# Redesigning a minibinder against a YCII-related domain protein

The target is a bacterial YCII-related domain-containing protein, and the binder is a 64-residue minibinder.

Target sequence: MKSTFVAISSASLNRDSSKGAREQPFWDEHAAFIDRLVDEGFILMGGPLVGEAGMPHGALLIVKAEDENEVREKLKNDPWFMRGILKLESVKRWEIFIDAKK

Starting binder sequence: NKKGGEKMTKAEYFDKDLIIDAKIMNLKRKKRKGESEFSDEEIDEMVDKLDALSKEIFDEYKNQ

Every structure and binding effect described here is computed from structure-based predictions; none has been measured.

## L18N

Leu18 sits on the binder's first helix, where it lies against the target's Pro48 and His57. The substitution replaces this greasy side chain with a polar one of similar size. The modelled interface improves, and L18N is carried forward. Asn18 keeps both of Leu18's contacts and adds a hydrogen bond to the target's His57, while the binder's Asp21 loses its packing against the target's Arg22. The likely reason is polarity: asparagine can hydrogen-bond to a histidine, and leucine cannot.

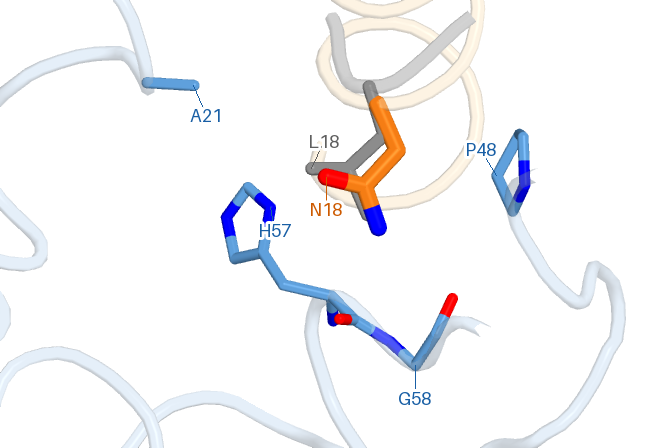
Close-up of L18N, with the old side chain in gray, the new one in orange and the target's Ala21, Pro48, His57 and Gly58 in blue. The close-ups each come from a single predicted structure, whose polar contacts are dashed; some don't hold up in repeat predictions, and the text doesn't count them.

## K28H

Lys28, further along the same helix, rests against the target's Trp27 in the parent sequence, which now carries Asn18. Histidine is shorter and, near neutral pH, mostly uncharged. The mutant is much less likely to bind, by the model, so Lys28 stays. The prediction no longer settles on a reliable placement for the binder, which leaves no new contacts to interpret. One plausible cause is the loss of a full positive charge, since the target's acidic Asp28 lies close by.

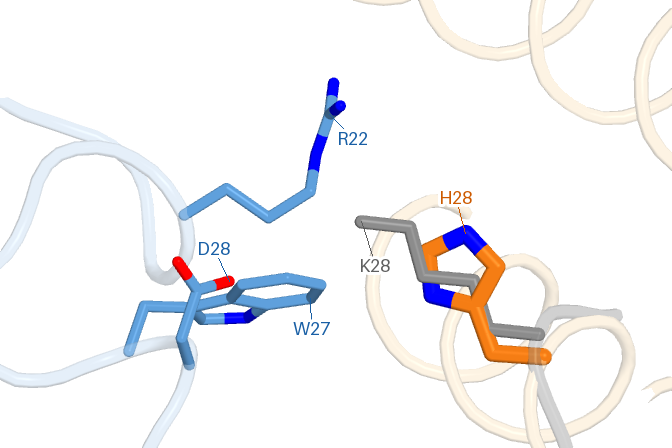
Close-up of K28H with the target's Arg22, Trp27 and Asp28.

## K10T

Lys10 lies near the start of the first helix and makes only glancing contact with the target's Ser17. Threonine is smaller and uncharged. This mutant comes out behind in the prediction, and the parent sequence is kept. Thr10 has no lasting contact with the target. Elsewhere, the binder's Ala11 gains a contact with the target's Ala53, but Met25 loses Ile34 and Arg29 loses its salt bridge with Asp39. Those losses are far from the edited residue, and the contacts do not explain how the substitution would cause them.

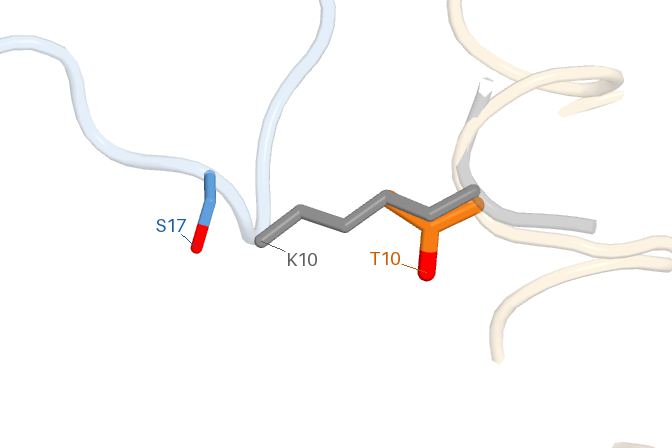
Close-up of K10T with the target's Ser17.

## R32E

Arg32, toward the far end of the first helix, forms salt bridges with the target's Asp35 and Asp39. Glutamate reverses its charge. The substitution is predicted to diminish binding, and Arg32 is retained. The model finds no dependable pose for the mutant. Charge offers a simple explanation: a third acid placed near two aspartates would be expected to repel them where arginine attracts them.

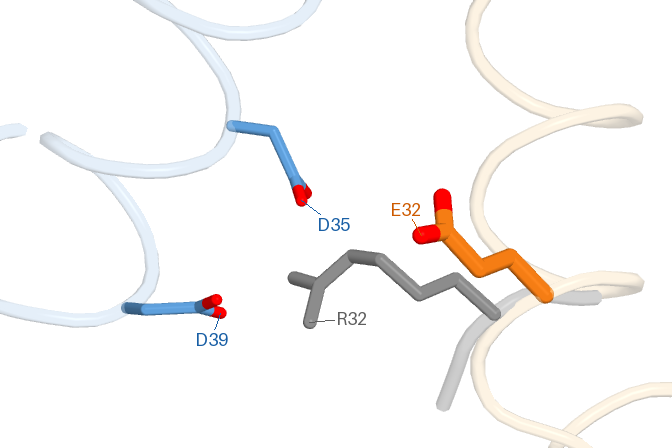
Close-up of R32E with the target's Asp35 and Asp39.

## I24F

Ile24 is on the first helix and packs against the target's Arg22. Phenylalanine is also hydrophobic, but larger and aromatic. The prediction barely distinguishes this mutant from the parent sequence, so Ile24 stays. Phe24 meets the same residue, Arg22, and no other contact changes. The extra bulk seems to be tolerated here without earning anything.

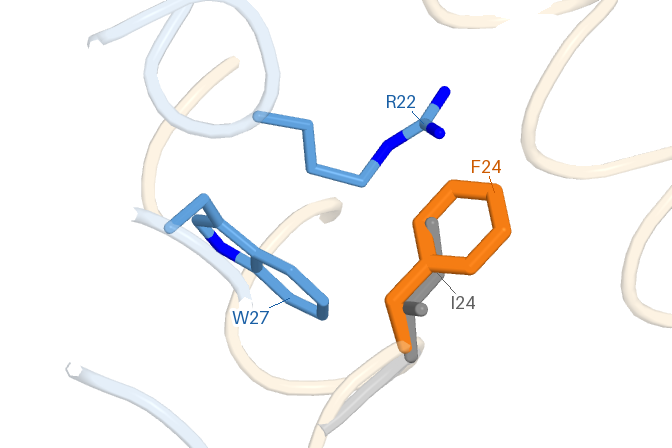
Close-up of I24F with the target's Arg22 and Trp27.

## M25F

Next to it, Met25 reaches the target's Trp27, Ala31 and Ile34, all on one helix. The substitution exchanges a flexible hydrophobic chain for a rigid aromatic ring. It is predicted to boost binding, and Phe25 joins Asn18 in the parent sequence. The ring keeps Ala31 and Ile34, gives up Trp27 and picks up Asp35. A broad hydrophobic ring probably suits the nonpolar surface of Ala31 and Ile34 well enough to outweigh the lost tryptophan contact.

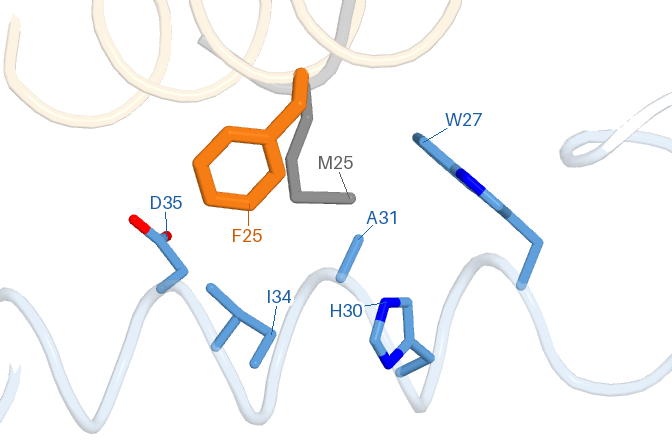
Close-up of M25F with the target's Trp27, His30, Ala31, Ile34 and Asp35.

## F14M

Phe14, near the start of the first helix, packs against the target's Ser17 and Pro56. Methionine stays hydrophobic but loses the ring. By the model, this mutant is less likely to bind, and Phe14 is kept. Met14 only grazes the target's Ala11, Arg15, Ser17 and His57. Around it, the binder's Asn18 loses both its packing and its hydrogen bond to His57, while Asp21 trades a hydrogen bond to Trp27 for a salt bridge with Arg22. The likeliest reason is that the slimmer methionine fills this site less well than the aromatic ring.

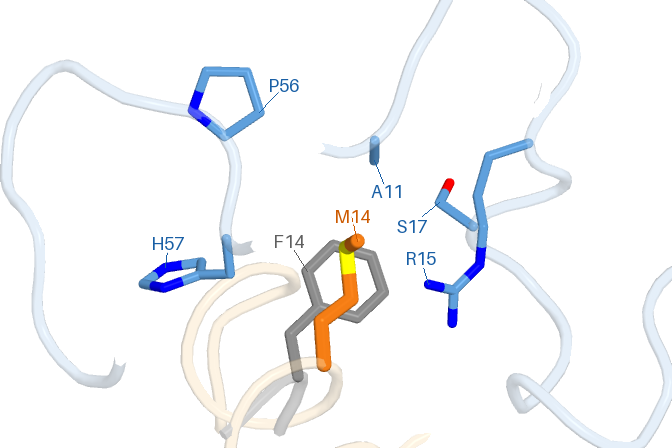
Close-up of F14M with the target's Ala11, Arg15, Ser17, Pro56 and His57.

## D17Q

Asp17 lies on the first helix beside the target's Gly20. It forms a salt bridge with the target's Arg15, and its side chain hydrogen-bonds to the backbone of Ala21. Glutamine keeps the polarity but removes the negative charge. The modelled interface deteriorates badly, and Asp17 remains. No trustworthy pose emerges for the mutant. Because glutamine can still form hydrogen bonds, the missing charge is the more likely culprit.

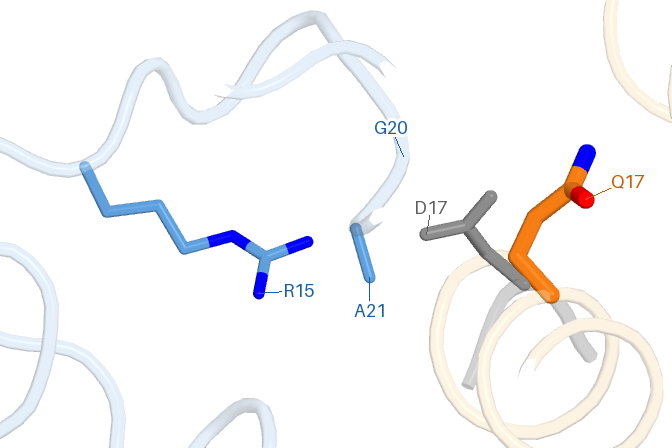
Close-up of D17Q with the target's Arg15, Gly20 and Ala21.

## D21G

Asp21, one helical turn beyond Asp17, packs against the target's Ala21, Arg22 and Trp27 and hydrogen-bonds to Trp27. Glycine removes the whole side chain. The mutant comes out ahead in the prediction, so Gly21 is added to Asn18 and Phe25 in the parent sequence.

Gly21 itself only brushes Arg22 and Trp27, but the entire binder shifts. Its Tyr13 now packs against the target's Lys19 and Gly20, and Lys10 against Met55. In exchange, Asp15 gives up its contacts with Val50 and the backbone of Gly51, and Asp17 gives up its salt bridge with Arg15. A smaller residue may simply leave room for this new placement; the contacts cannot separate that effect from the loss of Asp21's own interactions.

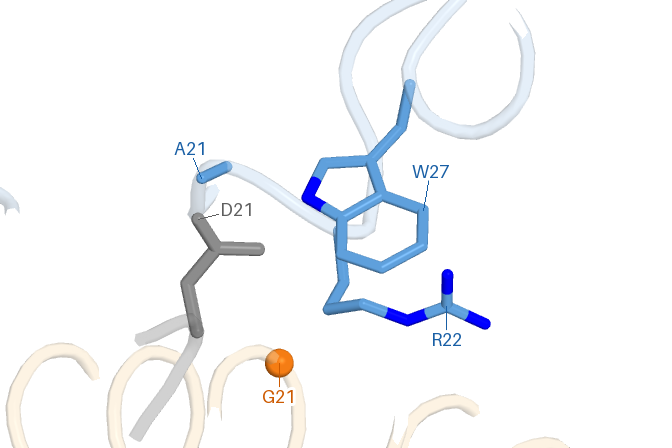
Close-up of D21G with the target's Ala21, Arg22 and Trp27.

## R29K

Arg29 is on the first helix, and in the shifted pose it is heavily engaged. It forms salt bridges with the target's Asp35 and Asp39, hydrogen-bonds to the backbone of Asp35, and packs against Asp35 and Val38. Lysine preserves the positive charge with a simpler head group. Binding is predicted to drop sharply, and Arg29 stays.

Lys29 keeps only the packing against Val38. The binder's Arg32 gains packing against Asp35, and Ser54 gains a hydrogen bond to Arg22, but Asp17 loses its hydrogen bond to the backbone of Arg22, and Ile24 loses both Arg22 and Trp27. Charge alone is evidently not enough in the model. Arginine's larger head group can make several polar contacts at once, which probably matters here.

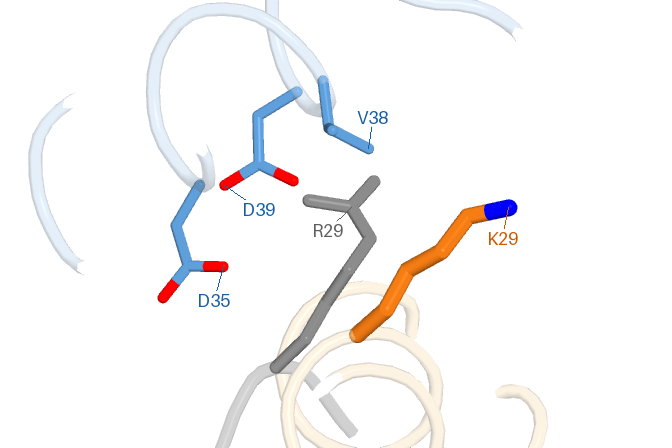
Close-up of R29K with the target's Asp35, Val38 and Asp39.

## K28R

Position 28 returns with a different replacement. In the current parent sequence, Lys28 forms a salt bridge with the target's Asp28, and arginine keeps the charge while enlarging the head group. The substitution is predicted to improve binding, and Arg28 is carried forward with Asn18, Gly21 and Phe25. The listed contact is the same salt bridge as before, so the contacts do not account for the gain. Arginine's broader charged group may suit the aspartate better, but that is only an inference.

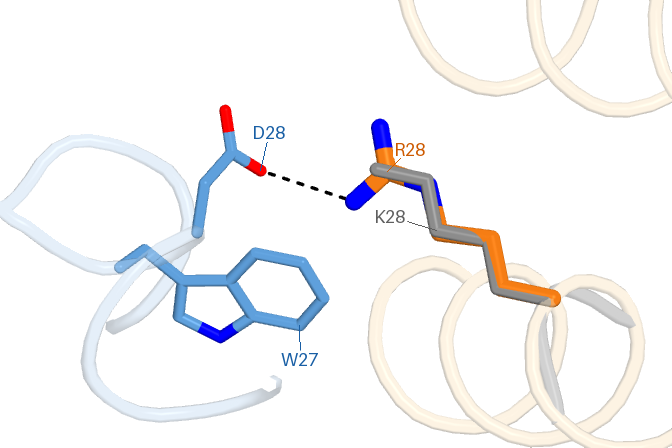
Close-up of K28R with the target's Trp27 and Asp28.

## F58Y

Phe58 belongs to the binder's second helix and packs against the target's Lys19 and Glu23. Tyrosine adds a hydroxyl to the same ring. The model sees essentially no difference in binding, and Phe58 is kept. Tyr58 holds the same two neighbours, while the binder's nearby Ser54 loses its hydrogen bond to Glu23. The ring does the same job in both versions, and the hydroxyl finds no new partner.

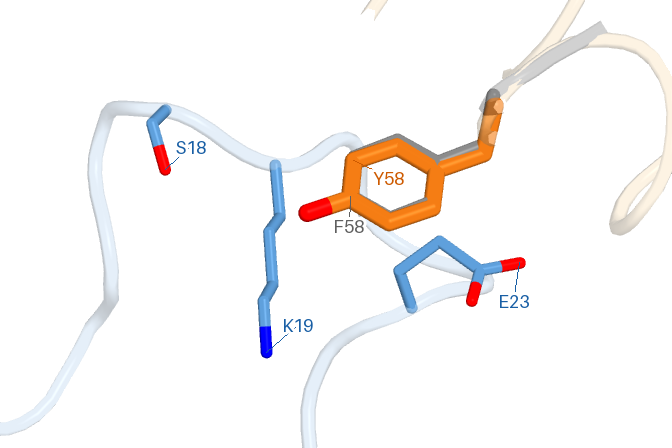
Close-up of F58Y with the target's Ser18, Lys19 and Glu23.

## K33R

Lys33, toward the end of the first helix, forms a salt bridge with the target's Asp39. Arginine offers the same charge on a larger head group. Predicted binding is practically unchanged, and the parent sequence stands. Arg33 makes the same salt bridge, which suggests that a positive charge is what counts here.

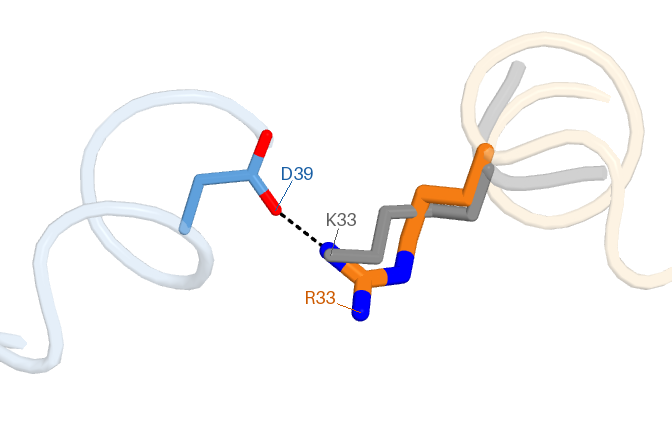
Close-up of K33R with the target's Asp39.

## D17V

Asp17 now packs against the target's Gly20 and Arg22, and its side chain hydrogen-bonds to the backbone of Ala21 and Arg22. Valine removes both the charge and the hydrogen-bonding ability. The mutant falls far behind in the prediction, so Asp17 stays. Once again, the model offers no firm pose. A hydrophobic side chain cannot replace those polar contacts, and as with D17Q, the negative charge is gone.

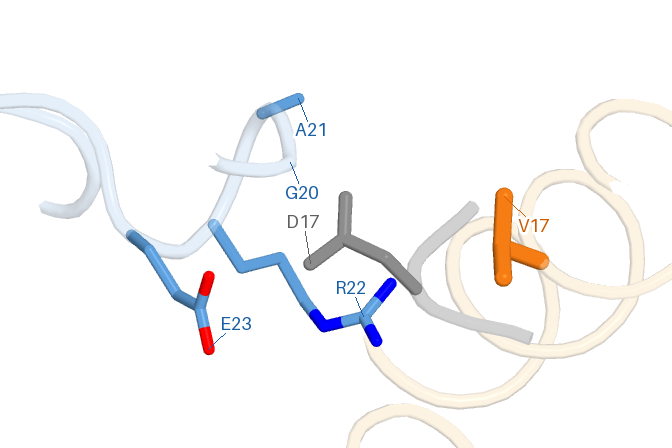
Close-up of D17V with the target's Gly20, Ala21, Arg22 and Glu23.

## R29F

Arg29 still holds the target's Asp35 and Asp39 through salt bridges, along with its backbone hydrogen bond to Asp35 and its packing against Val38. Phenylalanine swaps all that polarity for an aromatic ring. By the model, the mutant is less likely to bind, and Arg29 is retained.

Phe29 touches only Val38. The binder's Phe25 gains Trp27, and Arg32 packs against both aspartates, yet Asp17 loses the backbone of Arg22, and Ile24 loses Arg22 and Trp27. The missing polar contacts with the aspartates are the probable reason, although the contacts do not show why lysine is predicted to do even worse here.

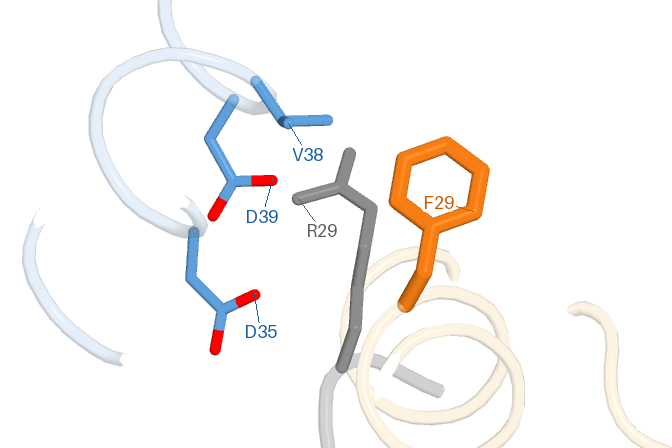
Close-up of R29F with the target's Asp35, Val38 and Asp39.

## Y13F

Tyr13, near the start of the first helix, packs against the target's Lys19 and Gly20, and its side chain hydrogen-bonds to the backbone of Gly20. Phenylalanine differs only in lacking the hydroxyl. The modelled interface deteriorates severely, and Tyr13 is kept.

Phe13 has no stable contact with the target. The binder's Phe14 swaps Lys19 and Gly20 for Ser17, Asp15 regains Val50 and the backbone of Gly51, and Asp17 loses its hydrogen bond to the backbone of Arg22. Losing the hydroxyl, and with it the hydrogen bond to Gly20, is the likely trigger.

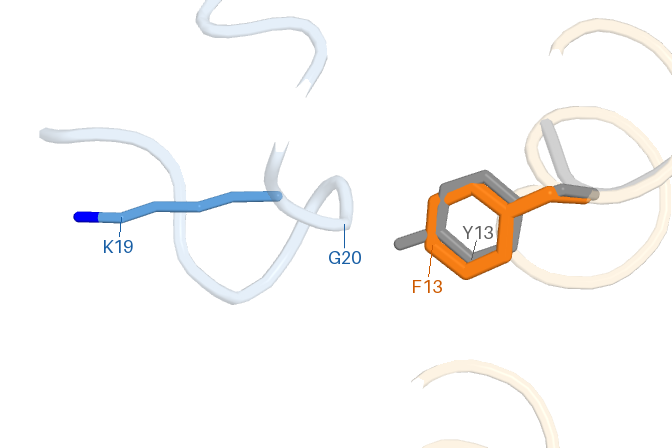
Close-up of Y13F with the target's Lys19 and Gly20, the old binder laid onto the new pose.

## The resulting design

The best design combines L18N, D21G, M25F and K28R, and is predicted to bind far better than the starting sequence.

Final binder sequence: NKKGGEKMTKAEYFDKDNIIGAKIFNLRRKKRKGESEFSDEEIDEMVDKLDALSKEIFDEYKNQ

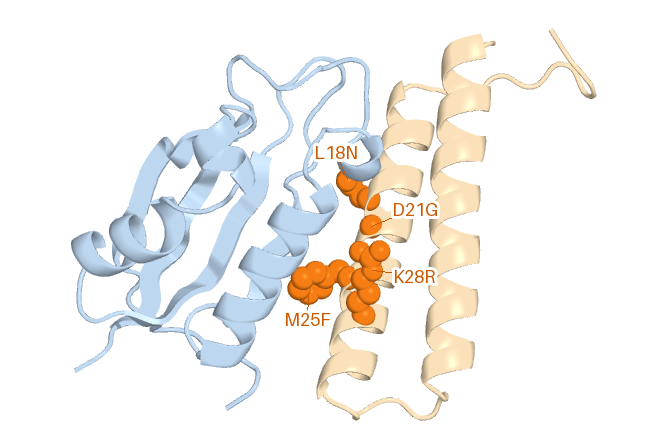
The whole final complex, with the target in pale blue, the binder in pale orange and the side chains that differ from the start shown as orange spheres.

## What this target wants from a binder

The predictions favor a first helix that carries most of the interface. At its start, position 13 calls for tyrosine, whose hydroxyl reaches the backbone of the target's Gly20. Position 14 favors an aromatic ring over methionine, though that comparison predates the shift in pose. Position 17 needs aspartate, since neither a neutral polar residue nor a hydrophobic one substitutes for it.

In the middle, asparagine is preferred to leucine at 18 and glycine to aspartate at 21, where the benefit comes with a changed pose. Position 24 accepts isoleucine or phenylalanine, and position 25 favors phenylalanine against the target's Ala31 and Ile34.

Further along, the target's Asp28, Asp35 and Asp39 call for positive charge. Arginine is favored at 28 and 29, arginine is far safer than glutamate at 32, and either lysine or arginine serves at 33. On the second helix, an aromatic ring at 58 is enough, with or without a hydroxyl.

The predictions advise against acidic side chains facing those aspartates, histidine at 28, and lysine or phenylalanine at 29. Lysine is also preferred to threonine at 10, for reasons the contacts leave unclear.